Side-chain replacements in a nanobody designed against an Aeropyrum HMA domain-containing protein

Target sequence: MDNTVCGEACGAVVSMLESMGFTVSVSRESYATLTGGVARRDVVRGIRTSPQPAKVSVYLRGDGSIGKVHIFVRGSLGSPRLEALEEAGASVDEVDGDTIITVKRLRLEDLGGILAIVF

Starting nanobody (the binder, numbered sequentially along its chain): EVQLVESGGGLVQTGDSLRLSCAASGSTSLIASMAWFRQAPGKQRELVARVAINGELKYADFAKVRFTISRDTAKQTVYLQMSSLRPEDTAVYYCAVYAAPDRYWGQGTQVTVSS

Predicted complex (target, then binder):
């Protein structure tokens, strides 16, 4: 795990992913904003191999809200889960039998519900 | 179980505005989206507008310019601001929420637009 100091929002994401069986790492990075400025963000990444291989990346904004969640899951999810994700505003791609899910602009308190649809 | 209460319908004249409200209660799972549908007599229920939990919006073509959907997450309430109303907008308007795997419907509120 990176030795990055983890703020309150970041710590909540780490705890949530660990409770779901992910091995979690945190990094802090600078990025260019749409207006041309530079901002910093924490990225929380979880990897697990059981019960199915999956990766989750949570990109936190400077104010602690979630800018993006990116999820990889080995295999397909099935129609009921895909419909639920579409209704929640997710983009879902199926590539070579695996599933990639992207959700932009979430409140921190909604992350658990999105993950519950997937996992 | 989700319960929905719509309000704000009524009889108005062409060109008028109305604001519909719908409050949701009772959900124990994520409300993935809140939406408005409408149904004129003898027609199929059709989407008017939808707002996803992440804020993504969807509008039917007829609603894109004249209607605005919004959501107050603290109150679990969705609104539909309707402007420049026309007689063809006459219908029962239904609030809907999607809380997977089910979609829940309100009882509907009548909107009638006279010429």
């Amino acid at each position: 795990m990176d030795n990055t100091v983890c703020g309150e929002a970041c710590g909540a994401v780490v705890s949530m992913l660990e409770s779901m069986g992910f091995t979690v790492s945190v990094s802090r990075e600078s990025y260019a904003t749409l207006t041309g400025g530079v901002a910093r963000r924490d990225v929380v990444r979880g990897i697990r191999t059981s019960p199915q291989p999956a990766k989750v990346s949570v990109y936190l904004r400077g104010d602690g809200s979630i800018g993006k969640v990116h999820i990889f899951v080995r295999g397909s999810l099935g129609s009921p889960r895909l419909e639920a994700l579409e209704e929640a505003g997710a983009s879902v791609d199926e590539v070579d039998g695996d599933t990639i899910i992207t959700v932009k602009r979430l409140r921190l308190e909604d992350l658990g519900g999105i993950l519950a649809i997937v996992f | 179980e989700v319960q929905l209460v719509e309000s704000g319908g009524g009889l108005v004249q062409t060109g008028d505005s109305l604001r519909l409200s719908c409050a949701a209660s009772g959900s124990t799972s994520l409300i993935a989206s809140m939406a408005w549908f409408r149904q004129a007599p003898g027609k199929q229920r059709e989407l008017v507008a939808r707002v996803a939990i992440n804020g993504e919006l969807k509008y039917a073509d007829f609603a894109k310019v004249r209607f605005t959907i919004s959501r107050d997450t603290a109150k679990q309430t969705v609104y539909l601001q309707m402007s420049s109303l026309r007689p063809e907008d006459t219908a029962v308007y239904y609030c809907a929420v999607y809380a997977a795997p089910d979609r829940y419907w309100g009882q509907g509120t009548q909107v009638t637009v006279s010429s």

All structures and outcomes described here are model predictions, not experimental results.

Step 1 introduces A52S and E56R in CDR2. One would expect this variant to bind the target more tightly than the starting design. Like the alanine before it, Ser52 rests on target Ala88, but its hydroxyl adds hydrogen bonds to the backbone of target Glu87 and Gly89. Arg56 stays against Gly89 and trades the glutamate's salt bridge with target Arg105 for hydrogen bonds to the Gly89 backbone and Ser91. The new bonds plausibly outweigh this loss and that of the salt bridge between binder Arg50 and target Glu86, although neither replacement can be credited alone. The variant becomes the incumbent, the best design so far.

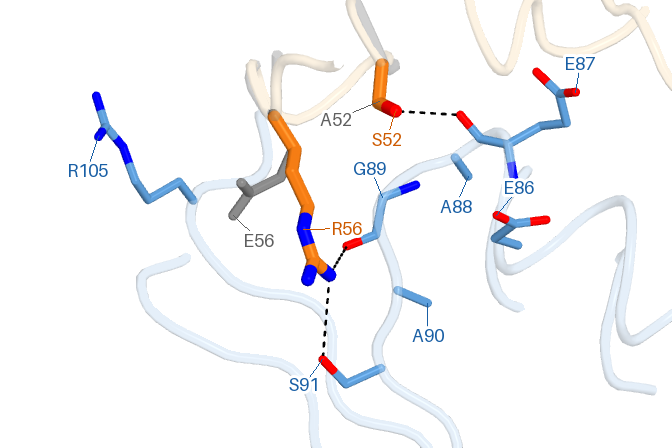
A52S and E56R near target Glu87, Gly89, Ser91 and Arg105, with old side chains gray, new ones orange and target residues blue. These views use one predicted model apiece and draw its polar contacts as dashes; some don't hold up in repeat predictions, and the text doesn't count them.

Step 2 makes L30N and A32V in CDR1. Their predicted effect on binding is strongly negative. Leu30 lies against target Asp110, Gly113 and Ile114, whereas the polar Asn30 only grazes Gly113. Val32 keeps target Ala88 and reaches Gly113 and Ile117, but leaves Glu87. Binder Arg50 also loses its salt bridge to Glu87, and binder Ile53 its contact with Ala88. Lost nonpolar packing at position 30 is one likely cause. The incumbent stands.

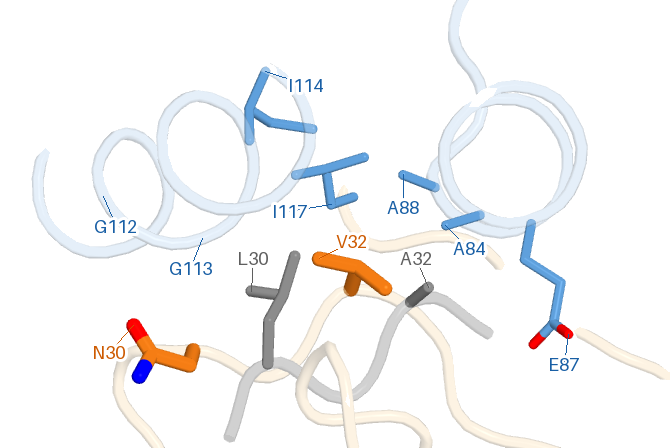
L30N and A32V beside target Ala88, Gly113, Ile114 and Ile117.

Step 3 tests S33Q in CDR1. In the model, this replacement seems highly unfavorable to binding. Ser33 sits against target Glu87 and hydrogen-bonds to it, but with glutamine there the nanobody cannot be placed reliably on the target. Glutamine can also donate hydrogen bonds, so its greater length is the likelier problem. It is discarded.

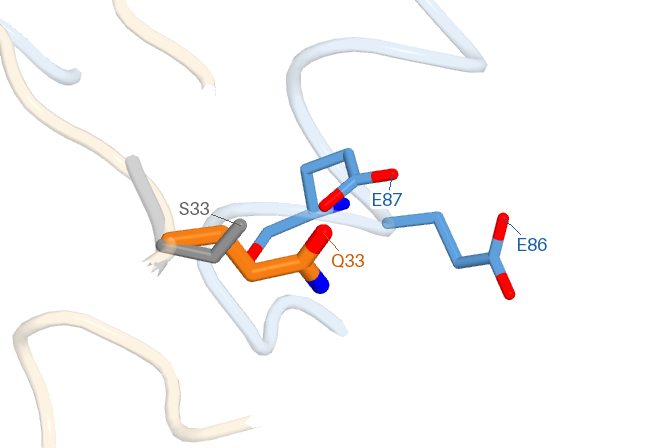
S33Q near target Glu86 and Glu87, with the variant laid onto the incumbent's pose.

Step 4 makes Y98R in CDR3. In silico, affinity improves over the incumbent. Tyr98 lies along Glu83, Ala84 and Glu87 of a target helix. Arg98 still packs against Ala84 and Glu87 and forms salt bridges with both glutamates, so a positive charge appears to suit this acidic face. Binder Ala100 and Pro101 gain contact with target Ile117 and Pro80, respectively. Binder Ala32 loses touch with Glu87, and the Arg50 salt bridge to Glu87 and the Arg56 bond to target Ser91 disappear. Y98R is carried forward.

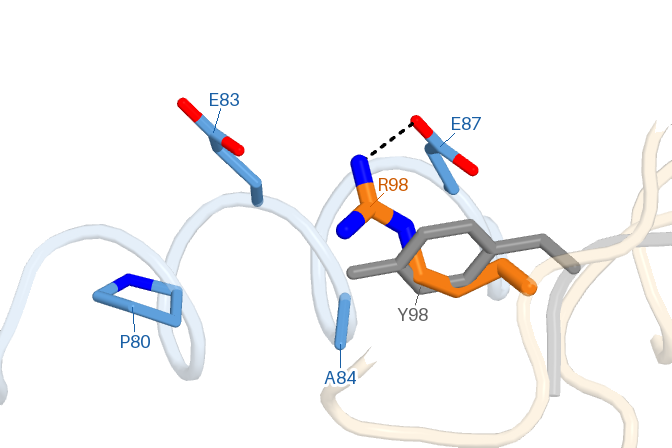
Y98R beside target Glu83, Ala84 and Glu87.

Step 5 combines S33I and S52Y. In silico, the pair should lower affinity sharply. In the incumbent, both serines hydrogen-bond to target Glu87, Ser52 through that residue's backbone, while the variant has no dependable binding pose. Larger side chains may crowd this close approach, though this step cannot assign the damage to either. Neither is kept.

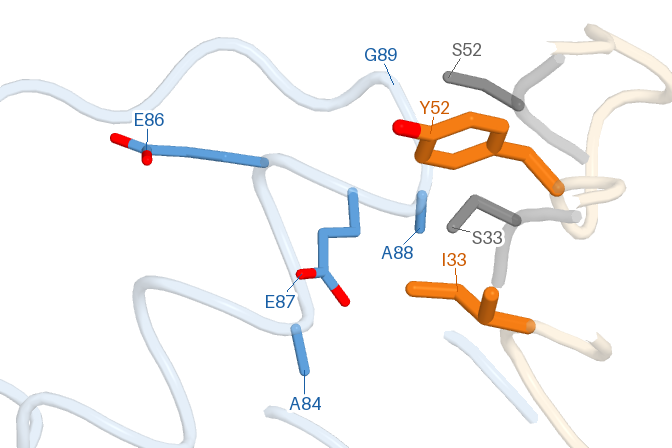
S33I and S52Y near target Glu87, Ala88 and Gly89.

Step 6 tests S33I alone. By the model's reckoning, the variant is a much weaker binder than the incumbent. Isoleucine cannot reproduce the serine's hydrogen bond to target Glu87, and again no reliable pose emerges. S33I is thus sufficient for a loss like that in step 5. Since polar glutamine and nonpolar isoleucine fare alike, size is the probable common cause. The incumbent is unchanged.

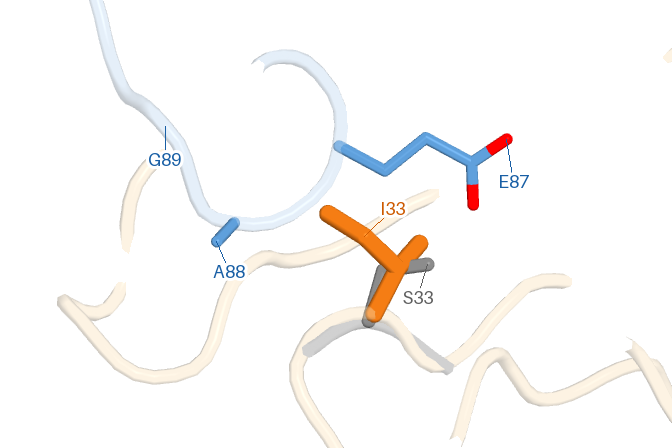
S33I near target Glu87 and Ala88, with the variant laid onto the incumbent's pose.

Step 7 pairs S52N with R98I. One would expect this variant to bind far more weakly than the incumbent. Isoleucine removes the charge that pairs with target Glu83 and Glu87, and asparagine needs more room than serine beside target Ala88. Either could matter, but the pose is too uncertain to reveal new contacts. Both are dropped.

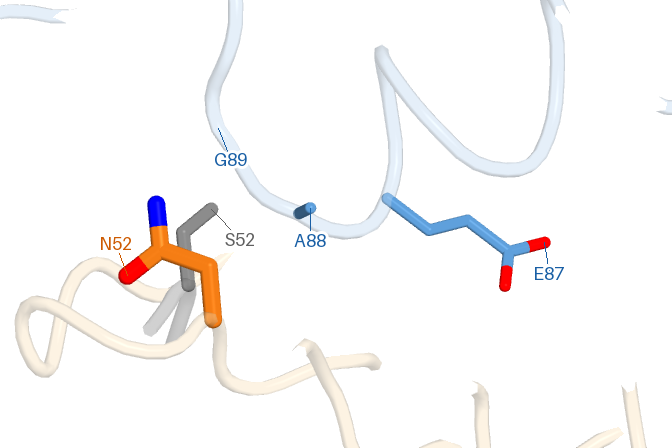
S52N near target Glu87, Ala88 and Gly89.

Step 8 introduces L30M and S33Y. The computed effect on binding is severely negative. The model finds no settled arrangement to succeed the contacts of Leu30 with target Asp110, Gly113 and Ile114, or of Ser33 with target Glu87. Given steps 3 and 6, the bulky tyrosine is the main suspect, and little can be concluded about methionine. The incumbent remains.

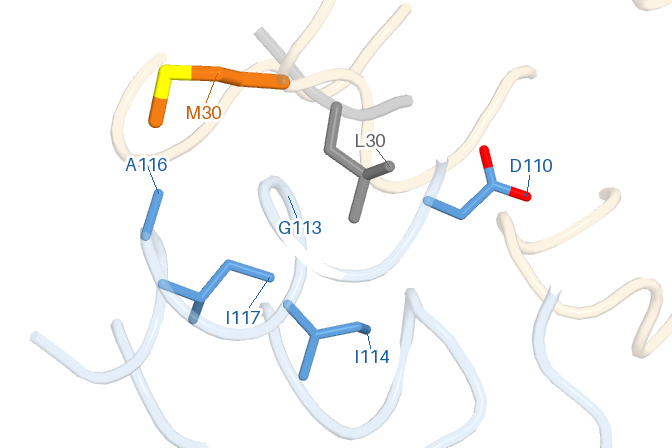
L30M beside target Asp110, Gly113, Ile114 and Ile117.

Step 9 makes S33N and R98Q. Together they seem very unfavorable to predicted binding. Both original residues engage target Glu87, and the variant cannot be positioned with confidence. Neutral glutamine cannot form the salt bridges of Arg98, and even asparagine may be too large at position 33. The pair is rejected.

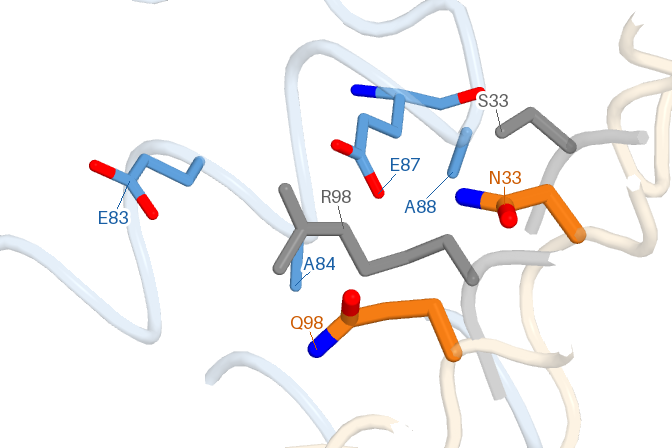
S33N and R98Q near target Glu83, Ala84 and Glu87.

Step 10 combines A32W in CDR1 with P101H in CDR3. In silico, affinity declines steeply relative to the incumbent. Trp32 retains the alanine's contact with target Ala88 and extends to Gly113, Ile114 and Ile117. However, binder Leu30 loses Gly113 and Ile114, and binder Ile53 loses Ala88, suggesting that the ring displaces its own neighbors. His101 gives up the proline's contact with target Pro80 and finds no lasting partner. Although binder Arg56 gains hydrogen bonds to target Ser91 and the Ala90 backbone, the variant is set aside.

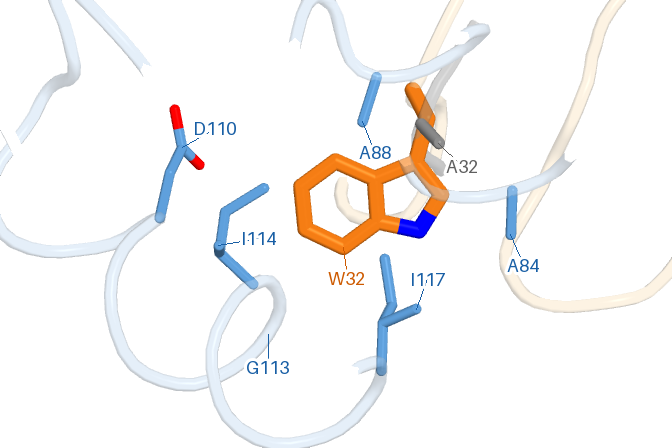
A32W among target Ala88, Gly113, Ile114 and Ile117.

Step 11 tests S52Y with P101Y. In silico, these replacements should reduce affinity greatly. Tyr52 lies over target Glu87, Ala88 and Gly89 but lacks the serine's bond to the backbone, while Tyr101 adds target Arg81 to the proline's contact with Pro80. Binder Ser33 shifts its hydrogen bond to the Glu87 backbone and stops packing on that residue, and binder Leu30 leaves target Ile114. Binder Arg103 gains a salt bridge to target Glu83. The added bulk may disturb the close fit around Glu87, and neither tyrosine is retained.

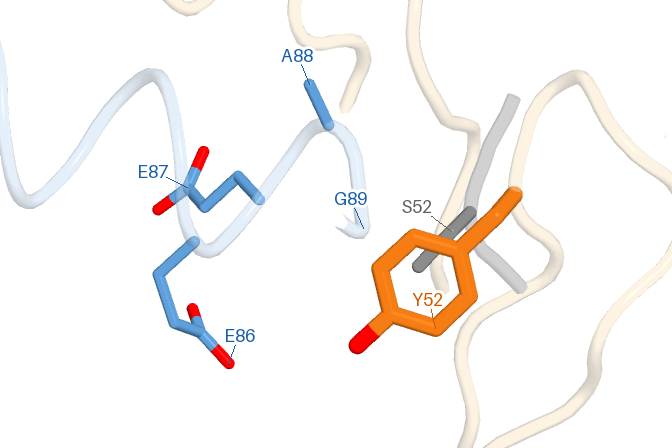
S52Y against target Glu87, Ala88 and Gly89.

Step 12 makes R50E and R56K in CDR2. By the model's reckoning, this is a far weaker binder than the incumbent. Arg50 touches target Glu87 and Arg56 bonds to the backbone of target Gly89, but the variant yields no trustworthy pose. Lysine preserves the charge at position 56, so repulsion between Glu50 and the acidic helix is the more plausible explanation. The incumbent stays.

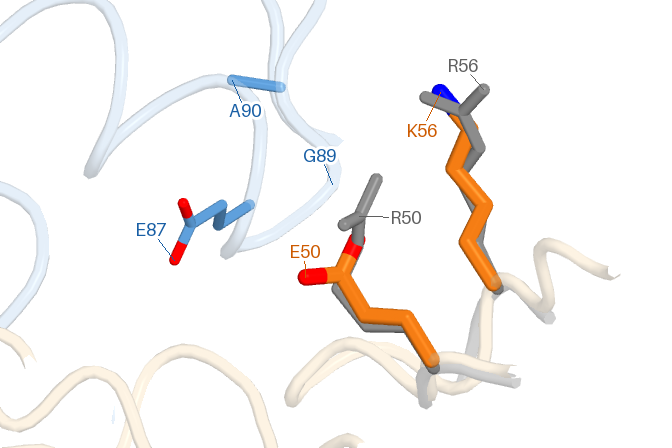
R50E and R56K near target Glu87, Gly89 and Ala90.

Step 13 introduces S33D and S52R. One would expect much weaker binding than with the incumbent. The serines' hydrogen bonds to target Glu87 have no identifiable successors, because the placement of the nanobody is uncertain. Aspartate would put a negative charge beside Glu87, and arginine a long chain where serine meets the target backbone. Neither is adopted.

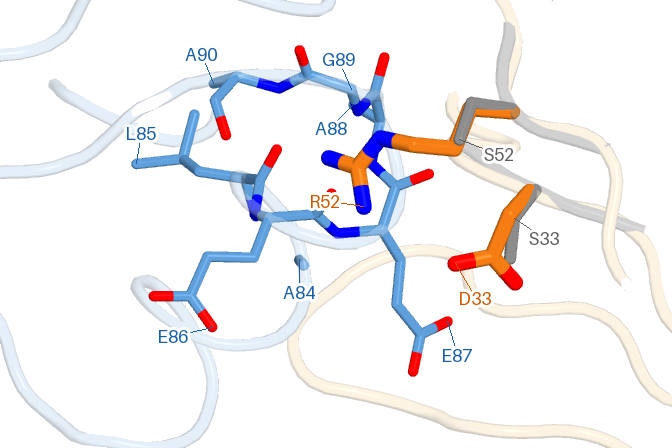
S33D and S52R near target Glu87, Ala88 and Gly89, with the variant laid onto the incumbent's pose.

Step 14 pairs L30F with R56Q. The predicted effect on binding is positive. Phe30 meets the same target residues as leucine, Asp110, Gly113 and Ile114, and its flat ring may cover the exposed helix surface at the glycine more fully. Gln56 stays on target Gly89 without the arginine's backbone hydrogen bond, and binder Pro101 loses target Pro80. The contacts alone do not explain the gain. Both replacements enter the incumbent.

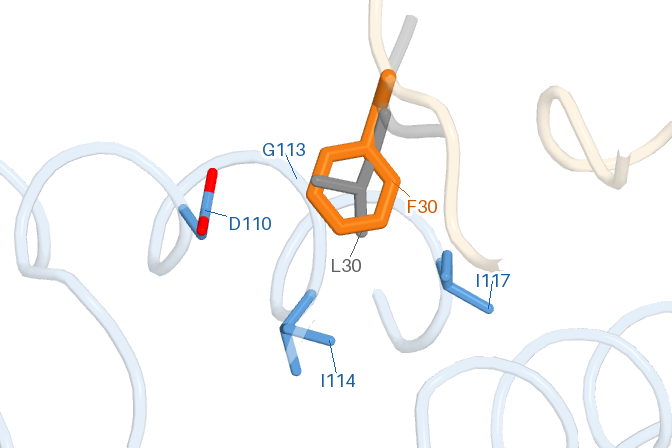
L30F against target Asp110, Gly113, Ile114 and Ile117.

Step 15 makes S33A and P101V. In the model, the pair seems favorable to binding. Ala33 still packs against target Glu87 without the hydrogen bond, which suggests that smallness matters more here than the hydroxyl. Val101 reaches target Pro80 and Arg81, where the proline no longer had a stable contact, while binder Ala100 loses target Ile117. The new packing may supply the gain, but the replacements are not tested separately. Both are carried forward.

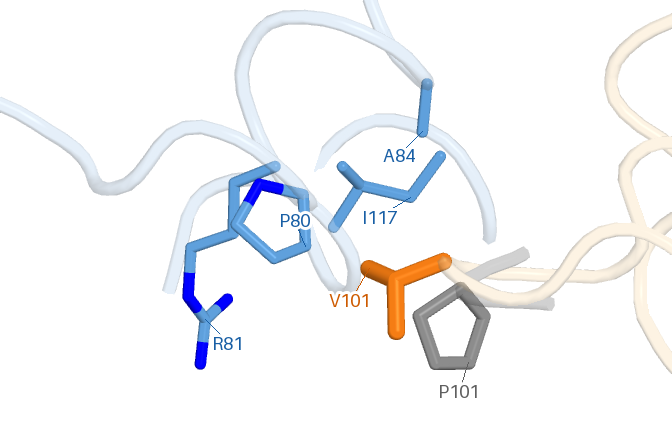
P101V beside target Pro80 and Arg81.

Step 16 combines F30V and V101F. In silico, affinity falls far below that of the incumbent. Phe30 by now spans target Asp110, Gly113, Ile114 and Ile117, of which the shorter Val30 keeps only Gly113. Phe101 retains the valine's contacts with target Pro80 and Arg81 and adds Ile117. The shrunken contact at position 30, echoing step 2, is the likelier cause, although the ring at 101 may contribute. The incumbent is retained.

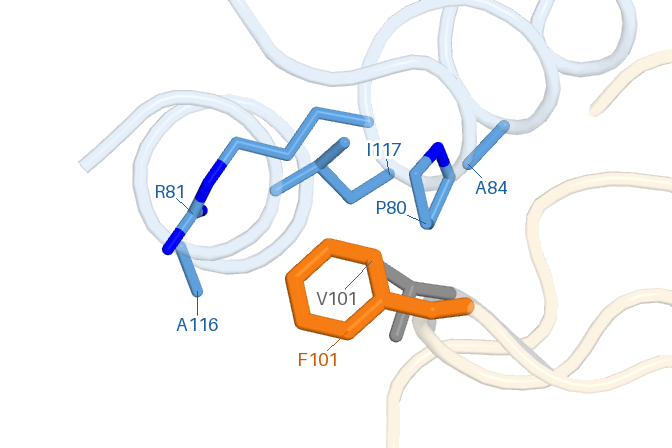
V101F near target Pro80, Arg81 and Ile117.

Step 17 tests S52I with R103G in CDR3. In silico, these replacements should lower affinity substantially. Ile52 keeps target Ala88 but cannot make the serine's hydrogen bonds to the backbone of Glu87 and Gly89, and Gly103 forfeits the arginine's salt bridge to Glu87. Binder Arg50 and Ile53 lose Glu87 and Ala88, respectively, while binder Val101 gains target Ile117. Each replacement removes polar anchoring, so both may contribute, and neither is kept.

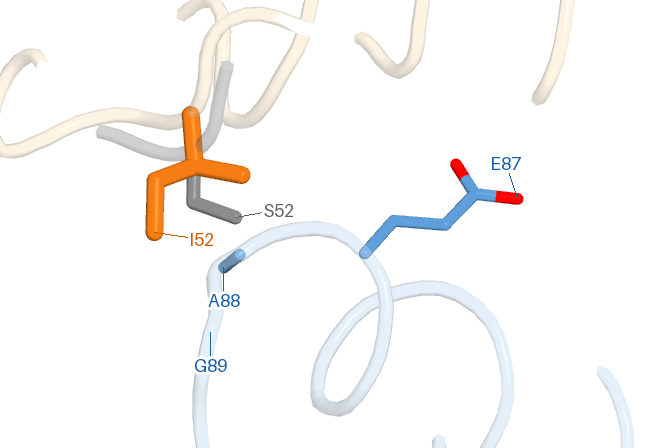
S52I beside target Glu87, Ala88 and Gly89.

The best design overall is that of step 15, which differs from the start by L30F, S33A, A52S, E56Q, Y98R and P101V. It is predicted to bind far more strongly than the starting nanobody, with a confidently modelled interface.

Final sequence: EVQLVESGGGLVQTGDSLRLSCAASGSTSFIAAMAWFRQAPGKQRELVARVSINGQLKYADFAKVRFTISRDTAKQTVYLQMSSLRPEDTAVYYCAVRAAVDRYWGQGTQVTVSS

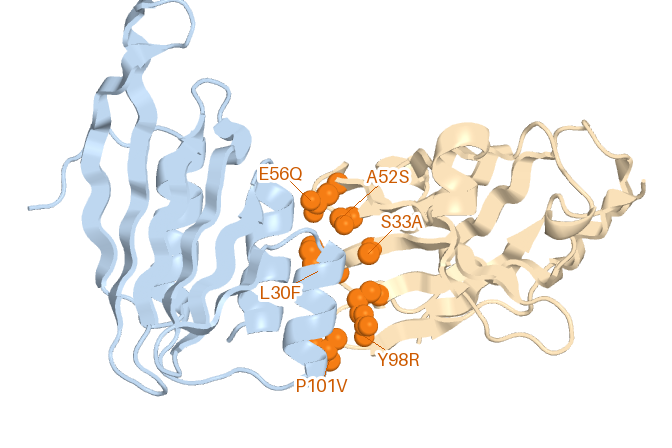
The final complex, with the target pale blue, the binder pale orange and the side chains that differ from the start as orange spheres.

The predictions favor a binder that brings positive charge to target Glu83 and Glu87. Arg98 pairs with both and is the only beneficial replacement tested alone, while binder Arg103 and Arg50 also engage Glu87. Along the target's Glu87 to Gly89 stretch, they favor small residues: alanine at binder position 32, alanine or serine at 33, and serine at 52 to bond to the backbone. Binder Ile53 packing and Asn54 hydrogen bonds to the backbone of target Gly89 and Lys104 complete this region, though neither position is varied. Position 56 accepts neutral glutamine. Nonpolar packing is favored on either side, with a large residue such as Phe30 over target Gly113, Ile114 and Ile117, and a compact one such as Val101 against target Pro80 and Arg81.

The clearest thing to avoid is enlarging binder position 33. On the less direct evidence of paired replacements, the predictions also disfavor bulk at 32 and 52, aromatic rings at 101, short side chains at 30, acidic residues facing target Glu87, and removal of the arginines that engage it.